# Substitutions in a minibinder against molybdenum cofactor biosynthesis protein E

Target, molybdenum cofactor biosynthesis protein E from Bacilli: MYYLRISDEPLNVAELYAKLVDPKYGGIDMFVGTIRQWTGEIETERIVYSAYHPMAERQLEKLAEPIEQQGARVVIAHRTGELQLTEEAVFVGVAAAHRGDAFKWCQYLIDTLKQEVPIWKQEFDTDKVRWGE

Starting minibinder, 70 residues: DRDTLALIRFEIGKYRIKAFIMIEEDDGNIKIYIVLFIRDKKTGDVTLILILIYRDKNGNLVIEVRLLNQ

Structure prediction before any mutation:
């Protein structure tokens, strides 16, 4: 079954990857979003993520359920709270029988998550604060 | 499926607004969740508002509004 988590604890990428391993899957694709230092000429010092948990958790379930019904496995974890440079903010992984579905669904999940799930970030730059969606 | 999800984006004056909407239905009872992400385009400041609409145990319509980021 899928694994979906929104938490203020650091992500354990190795543990999340391990949830995708199963003899019935021949393809695993994953995306890990990390905190980068530079956005163009803007230097980011730290980022704070927040979420409205009841809605965000339900929306993640609605994204994962149809993919799991196709026989794939979905793992999604998003970190909330304050993150430093290089820390992992989000993990999206899909295991499927073949690589084509794994690539397709993993990309769909991360793209849709960023657009439709109520998770927001506040970026603290060297000389200003910015909000991201 | 008991839940309906919607996302609406619009602008009013200097504000850009993203509204996340979830409608839960359970045994004929409806609860509506609205999260508003309101960006002031000039300053970049964001206001996050939760609106809940539901019936209480006496059948009365209740509307709650909360500021999520202070």
């Amino acid at each position: 079954m899928y694994y979906l988590r929104i938490s203020d604890e650091p992500l354990n990428v190795a543990e999340l990857y391990a949830k995708l391993v199963d003899p019935k899957y021949g393809g695993i694709d994953m995306f890990v979003g990390t905190i980068r230092q530079w956005t163009g000429e803007i230097e980011t010092e730290r980022i704070v993520y927040s979420a409205y948990h009841p809605m965000a958790e339900r929306q993640l379930e609605k994204l994962a359920e149809p993919i799991e019904q196709q026989g794939a496995r979905v793992v999604i974890a998003h970190r909330t709270g304050e993150l430093q440079l290089t820390e992992e903010a989000v993990f999206v992984g899909v295991a499927a029988a073949h690589r084509g579905d794994a690539f397709k669904w993993c990309q769909y999940l991360i793209d849709t998550l960023k657009q439709e799930v109520p998770i927001w970030k506040q970026e603290f730059d060297t000389d200003k604060v910015r909000w991201g969606e | 499926d008991r839940d309906t999800l919607a996302l609406i984006r619009f602008e009013i004056g200097k504000y850009r607004i993203k509204a996340f909407i979830m409608i839960e239905e359970d045994d004929g009872n409806i609860k509506i969740y609205i999260v508003l992400f309101i960006r002031d385009k000039k300053t970049g400041d964001v206001t996050l508002i939760l609106i809940l609409i539901y019936r209480d145990k006496n059948g009365n319509l209740v509307i709650e509004v909360r500021l999520l980021n202070q």

The target site included helical residues (Met55, Arg58, Gln59, Lys62, Gln115, Glu116), strand residues (Trp120, Trp131) and loop residues (Tyr52, Val117, Pro118, Glu133). The binder laid four strands across this mixture of nonpolar and polar side chains. No experiments stand behind the structures or binding outcomes here; all are predictions.

Each round started from the best design so far and was compared with it. Substitutions always refer to the binder.

## Round 1: p.Val46Ile

Val46, in strand 4, rested against target Trp131. Isoleucine was predicted to leave binding about unchanged and was not kept. It still met Trp131, so its extra carbon apparently added little. Elsewhere, binder Leu68 reached target Trp120 as binder Phe20 and Val35 left it, and binder Arg39 lost its hydrogen bond to the target backbone.

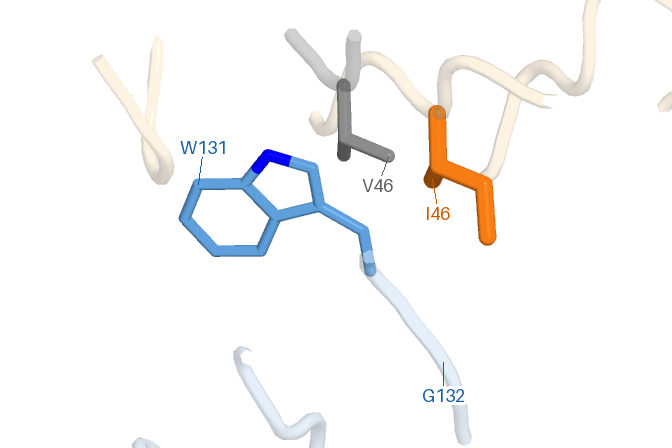
Close-up of p.Val46Ile, with the old side chain gray, the new one orange, and target Trp131 and Gly132 blue. Here and below, any dashes link polar atoms that lie close in one sampled model; the text follows the consensus of the predictions, so the two can differ.

## Round 2: p.Leu5Phe

Leu5, in strand 1, touched target Gln59 and Lys62. Phenylalanine was predicted to boost binding and was carried forward. The ring kept those contacts and added target Arg58, probably covering more of the carbon-rich stems of these polar side chains. The gain came although binder Arg9 and Lys18 lost their hydrogen bonds to target Gln115.

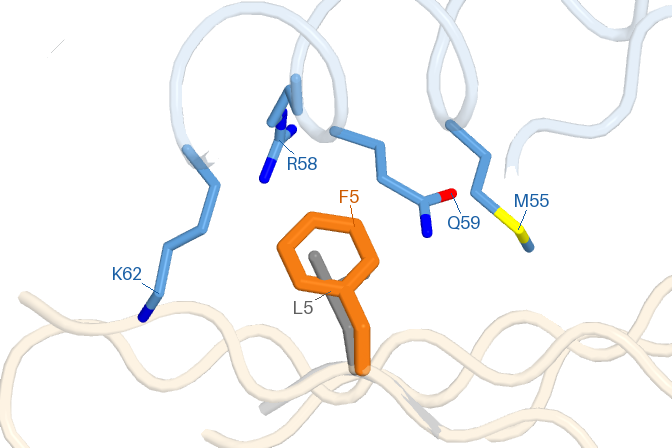
p.Leu5Phe beside target Met55, Arg58, Gln59 and Lys62.

## Round 3: p.Phe20Lys + p.Leu50His

Phe20, in strand 2, contacted target Met55, Glu116, Val117 and Pro118, while Leu50, in strand 4, met target Tyr52. The pair was expected to reduce affinity greatly and was dropped. No reliable bound structure emerged. Polar groups may have been costly to bury at these nonpolar contacts, but neither substitution was tested alone.

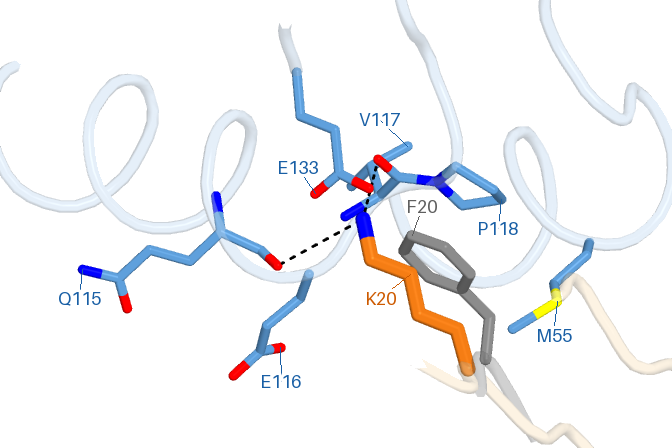
p.Phe20Lys near target Met55, Glu116, Val117 and Pro118.

## Round 4: p.Phe20Leu

Phe20 still spanned the target from Met55 to Glu116, Val117 and Pro118. Leucine was expected to enhance affinity and was retained. It touched only Glu116 and Pro118, while binder Val35 reached Pro118 and the hydrogen bonds to target Gln115 returned. In this background, a smaller nonpolar residue may have let its neighbors settle better.

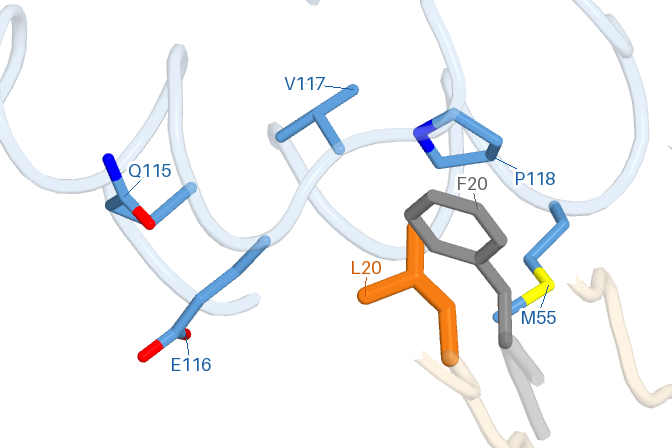
p.Phe20Leu with target Met55, Gln115, Glu116 and Pro118.

## Round 5: p.Phe5Trp + p.Leu68Trp

Phe5 lay across target Arg58, Gln59 and Lys62, and the loop residue Leu68 touched target Trp120. Together the tryptophans were predicted to diminish binding sharply and were discarded. The complex could not be modelled with confidence. Excess bulk at either position was a possible cause.

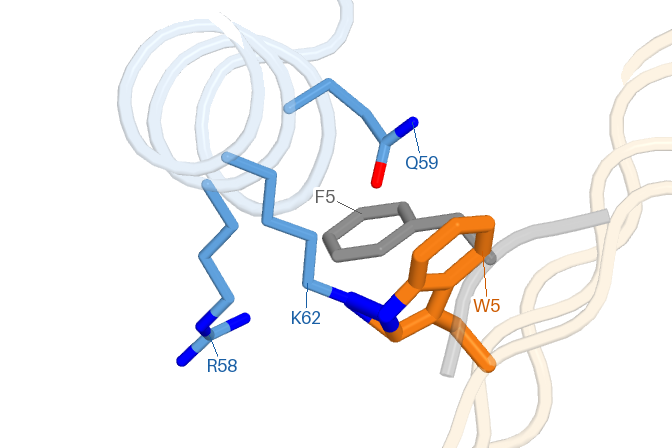
p.Phe5Trp beside target Arg58, Gln59 and Lys62.

## Round 6: p.Leu50Phe

Leu50 sat against target Tyr52. Phenylalanine was expected to hurt binding badly, so leucine stayed. The ring kept Tyr52 and also reached target Trp120, so the contacts did not explain the loss. It may have crowded the space between these aromatic residues.

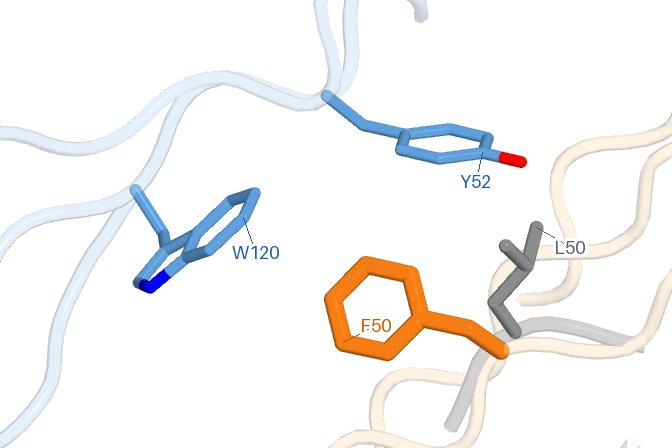
p.Leu50Phe with target Tyr52 and Trp120.

## Round 7: p.Leu20Thr

Leu20 contacted target Glu116 and Pro118. Predicted to diminish binding, threonine was set aside. It touched target Met55 instead, while binder Phe37 gained target Gly132. A short, polar side chain probably covered the proline patch poorly.

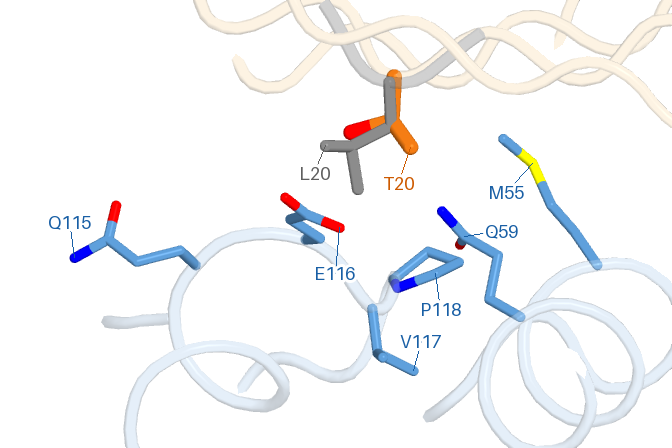
p.Leu20Thr near target Met55, Glu116 and Pro118.

## Round 8: p.Asp3His + p.Leu50Ile

Asp3, in strand 1, formed a salt bridge with target Arg58, and Leu50 met target Tyr52. This combination was expected to reduce affinity and was not kept. His3 leaned on Arg58 without a salt bridge, binder Glu24 also lost its bridge to Arg58, and Ile50 still met Tyr52. Either the altered surroundings of Arg58 or the different branching at position 50 could have been responsible.

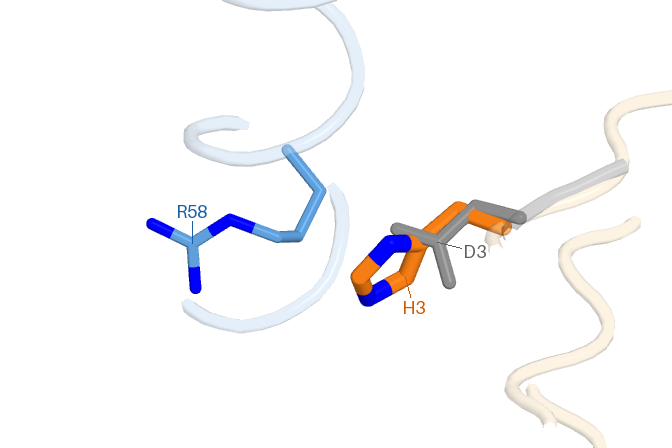
p.Asp3His beside target Arg58.

## Round 9: p.Tyr33Leu

Tyr33, in strand 3, lay against target Tyr52. Leucine was expected to hurt binding and was dropped. Contact with Tyr52 persisted, suggesting that a flat ring or a polar group offered something an aliphatic chain could not.

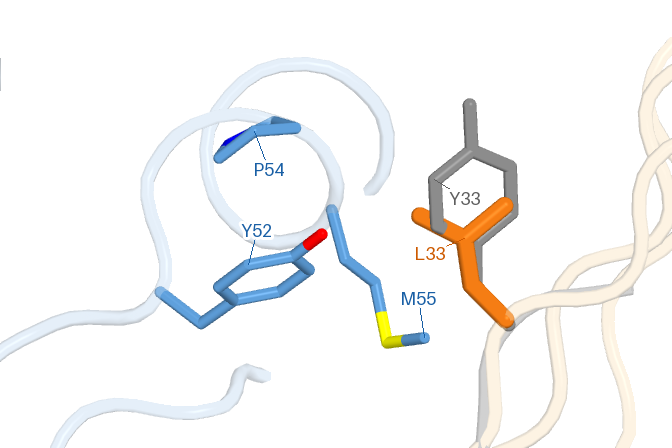
p.Tyr33Leu with target Tyr52, Pro54 and Met55.

## Round 10: p.Ile21Trp

Ile21, in strand 2, only grazed target Met55. Tryptophan was predicted to diminish binding, and isoleucine remained. The larger residue also just brushed Met55, while binder Glu24 lost its salt bridge to target Arg58. The effect may have been indirect, through the binder's own packing.

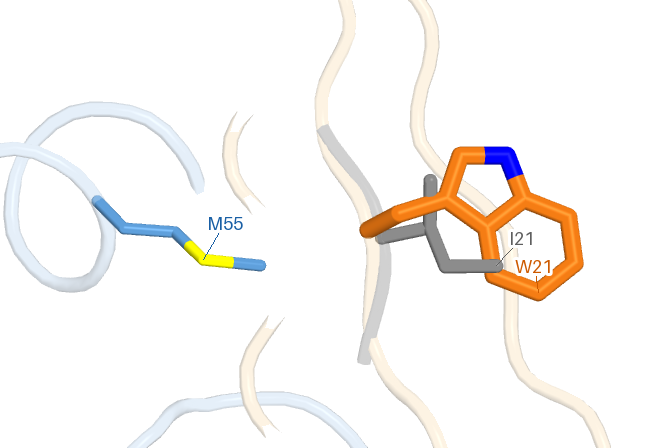
p.Ile21Trp near target Met55.

## Round 11: p.Phe37Arg + p.Leu68Tyr

Phe37, in strand 3, touched target Glu133, and Leu68 met target Trp120. Expected to reduce affinity severely, the pair was discarded. No dependable placement of the binder was found. Arginine could in principle pair with glutamate, but either substitution may have disrupted nonpolar packing nearby.

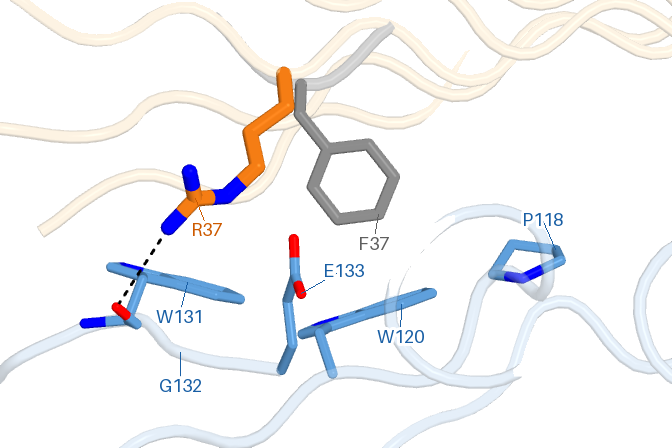
p.Phe37Arg among target Pro118, Trp120, Trp131 and Glu133.

## Round 12: p.Arg9Leu

Arg9, in strand 1, made a hydrogen bond to target Gln115. Predicted binding held roughly steady with leucine, and arginine stayed. Leu9 scarcely reached Gln115, so the bond probably contributed little, as is common where water competes for polar groups.

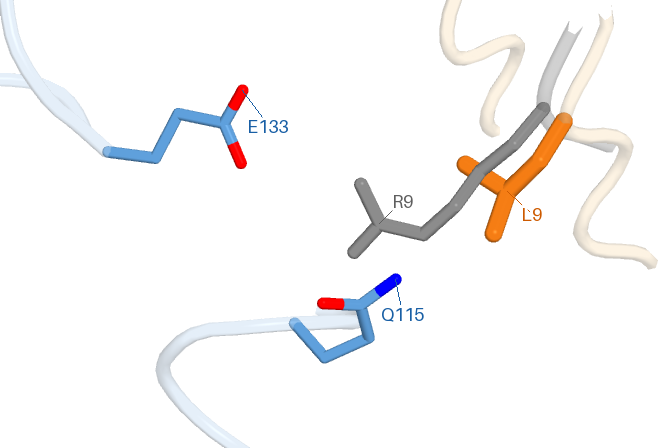
p.Arg9Leu with target Gln115 and Glu133.

## Round 13: p.Asp3Val + p.Leu48Ile

Asp3 held its salt bridge to target Arg58, while Leu48, in strand 4, rested on target Trp120. The pair was expected to help binding, and both were carried forward. Val3 lay against Arg58, and Ile48 kept the Trp120 contact. Both new residues are beta-branched and may have steadied their strands, though their contributions could not be separated. The Asp3 salt bridge appeared dispensable.

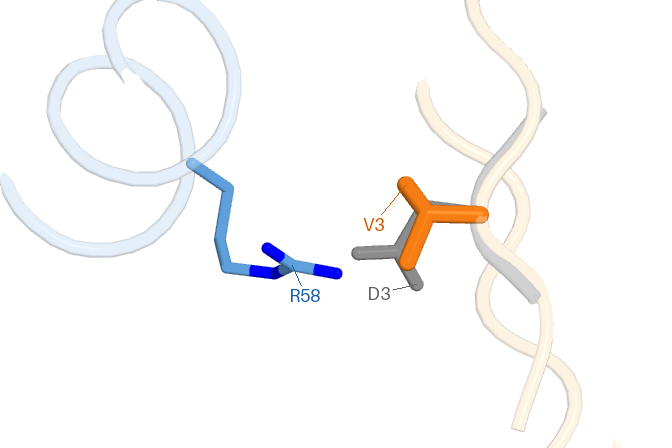
p.Asp3Val beside target Arg58.

## Round 14: p.Arg2Asn + p.Tyr33His

Arg2, in strand 1, had no consistent target contact, and Tyr33 touched target Tyr52. These substitutions were predicted to boost binding and joined the best design so far. His33 stayed against Tyr52 and added a hydrogen bond to it, while Asn2 remained without a stable partner. Binder Asp1 gained a salt bridge to target Arg58, and binder Val35 reached target Met55. The new polar contacts plausibly helped, but neither substitution could be credited alone.

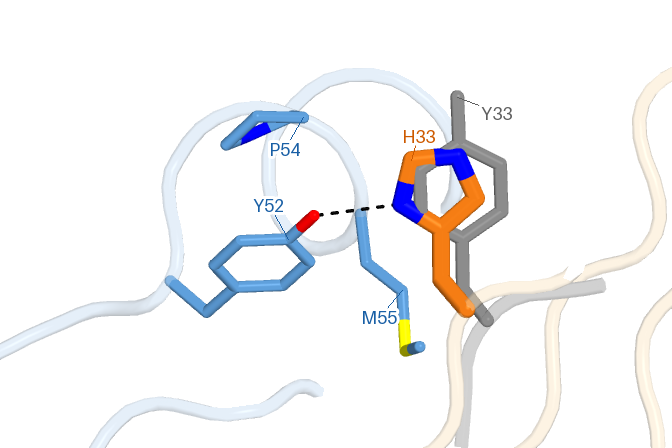
p.Tyr33His with target Tyr52, Pro54 and Met55.

## Round 15: p.His33Leu

His33 both touched and hydrogen-bonded to target Tyr52. Leucine was expected to reduce affinity greatly, so histidine stayed. Leu33 kept the contact without the bond, and binder Phe5 replaced Val35 against target Met55. Together with round 9, this suggested that Tyr52 favored a polar ring, especially one that bonded to it.

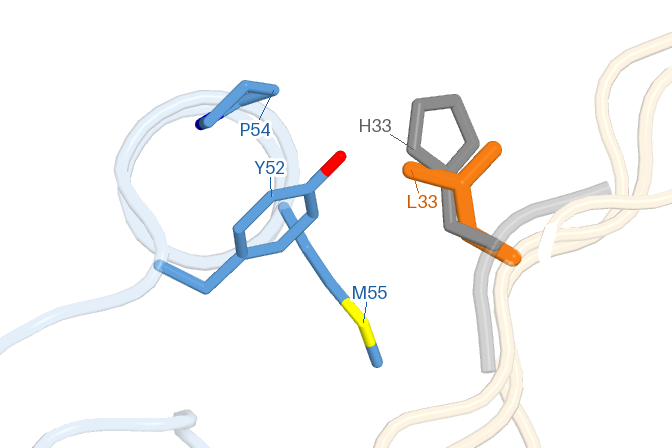
p.His33Leu near target Tyr52, Pro54 and Met55.

## Round 16: p.Leu20Phe

Leu20 sat against target Glu116 and Pro118. Restoring phenylalanine was predicted to make little difference to binding, and leucine was kept. The ring added target Met55 and Val117, and strand 1 gained contacts, but binder Val35 lost target Met55 and Pro118. These shifts may have cancelled out, and leucine's advantage in round 4 apparently depended on the surrounding sequence.

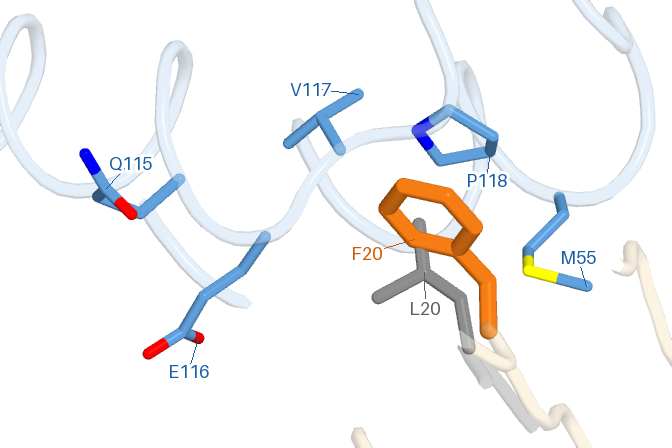
p.Leu20Phe with target Met55, Glu116, Val117 and Pro118.

## The final design

The best design overall came from round 14 and carried p.Arg2Asn + p.Asp3Val + p.Leu5Phe + p.Phe20Leu + p.Tyr33His + p.Leu48Ile. Together these were expected to enhance affinity greatly over the start.

Final sequence: DNVTFALIRFEIGKYRIKALIMIEEDDGNIKIHIVLFIRDKKTGDVTIILILIYRDKNGNLVIEVRLLNQ

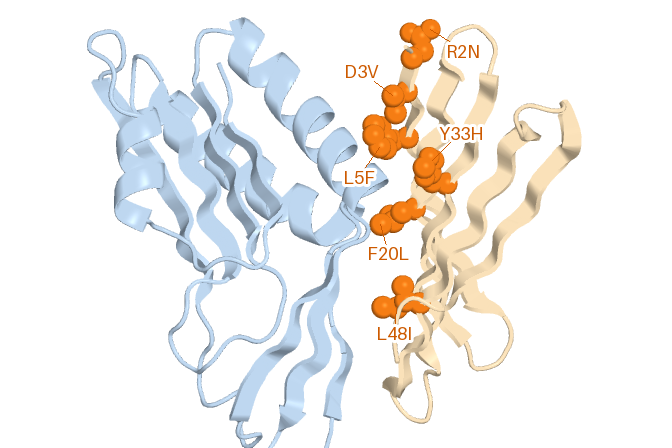
The final complex, with the target pale blue, the binder pale orange, and side chains that differ from the start as orange spheres.

## What this target wants from a binder

The predictions favored nonpolar side chains of fitting size. Binder position 5 did best with phenylalanine across target Arg58, Gln59 and Lys62. Position 20 suited leucine, or phenylalanine in the final background, against target Glu116 and Pro118. At target Tyr52, the favored partners were a hydrogen-bonding histidine at position 33 and leucine at position 50. Binder Val3 and Ile48 were favored as a pair, meeting target Arg58 and Trp120 respectively.

Binder Met22, Val35, Phe37, Val46 and Leu68 extended the modelled nonpolar surface over target Met55, Trp120 and Trp131. Binder Asp1, Lys18 and Arg39 supplied polar links that were never tested directly, while Arg9 appeared replaceable.

The predictions disfavored threonine at binder position 20, tryptophan at 21, leucine at 33 and phenylalanine at 50. They also disfavored the pairs that put charged or bulkier residues into nonpolar contacts. A side chain that touched more of the target did not reliably improve predicted binding.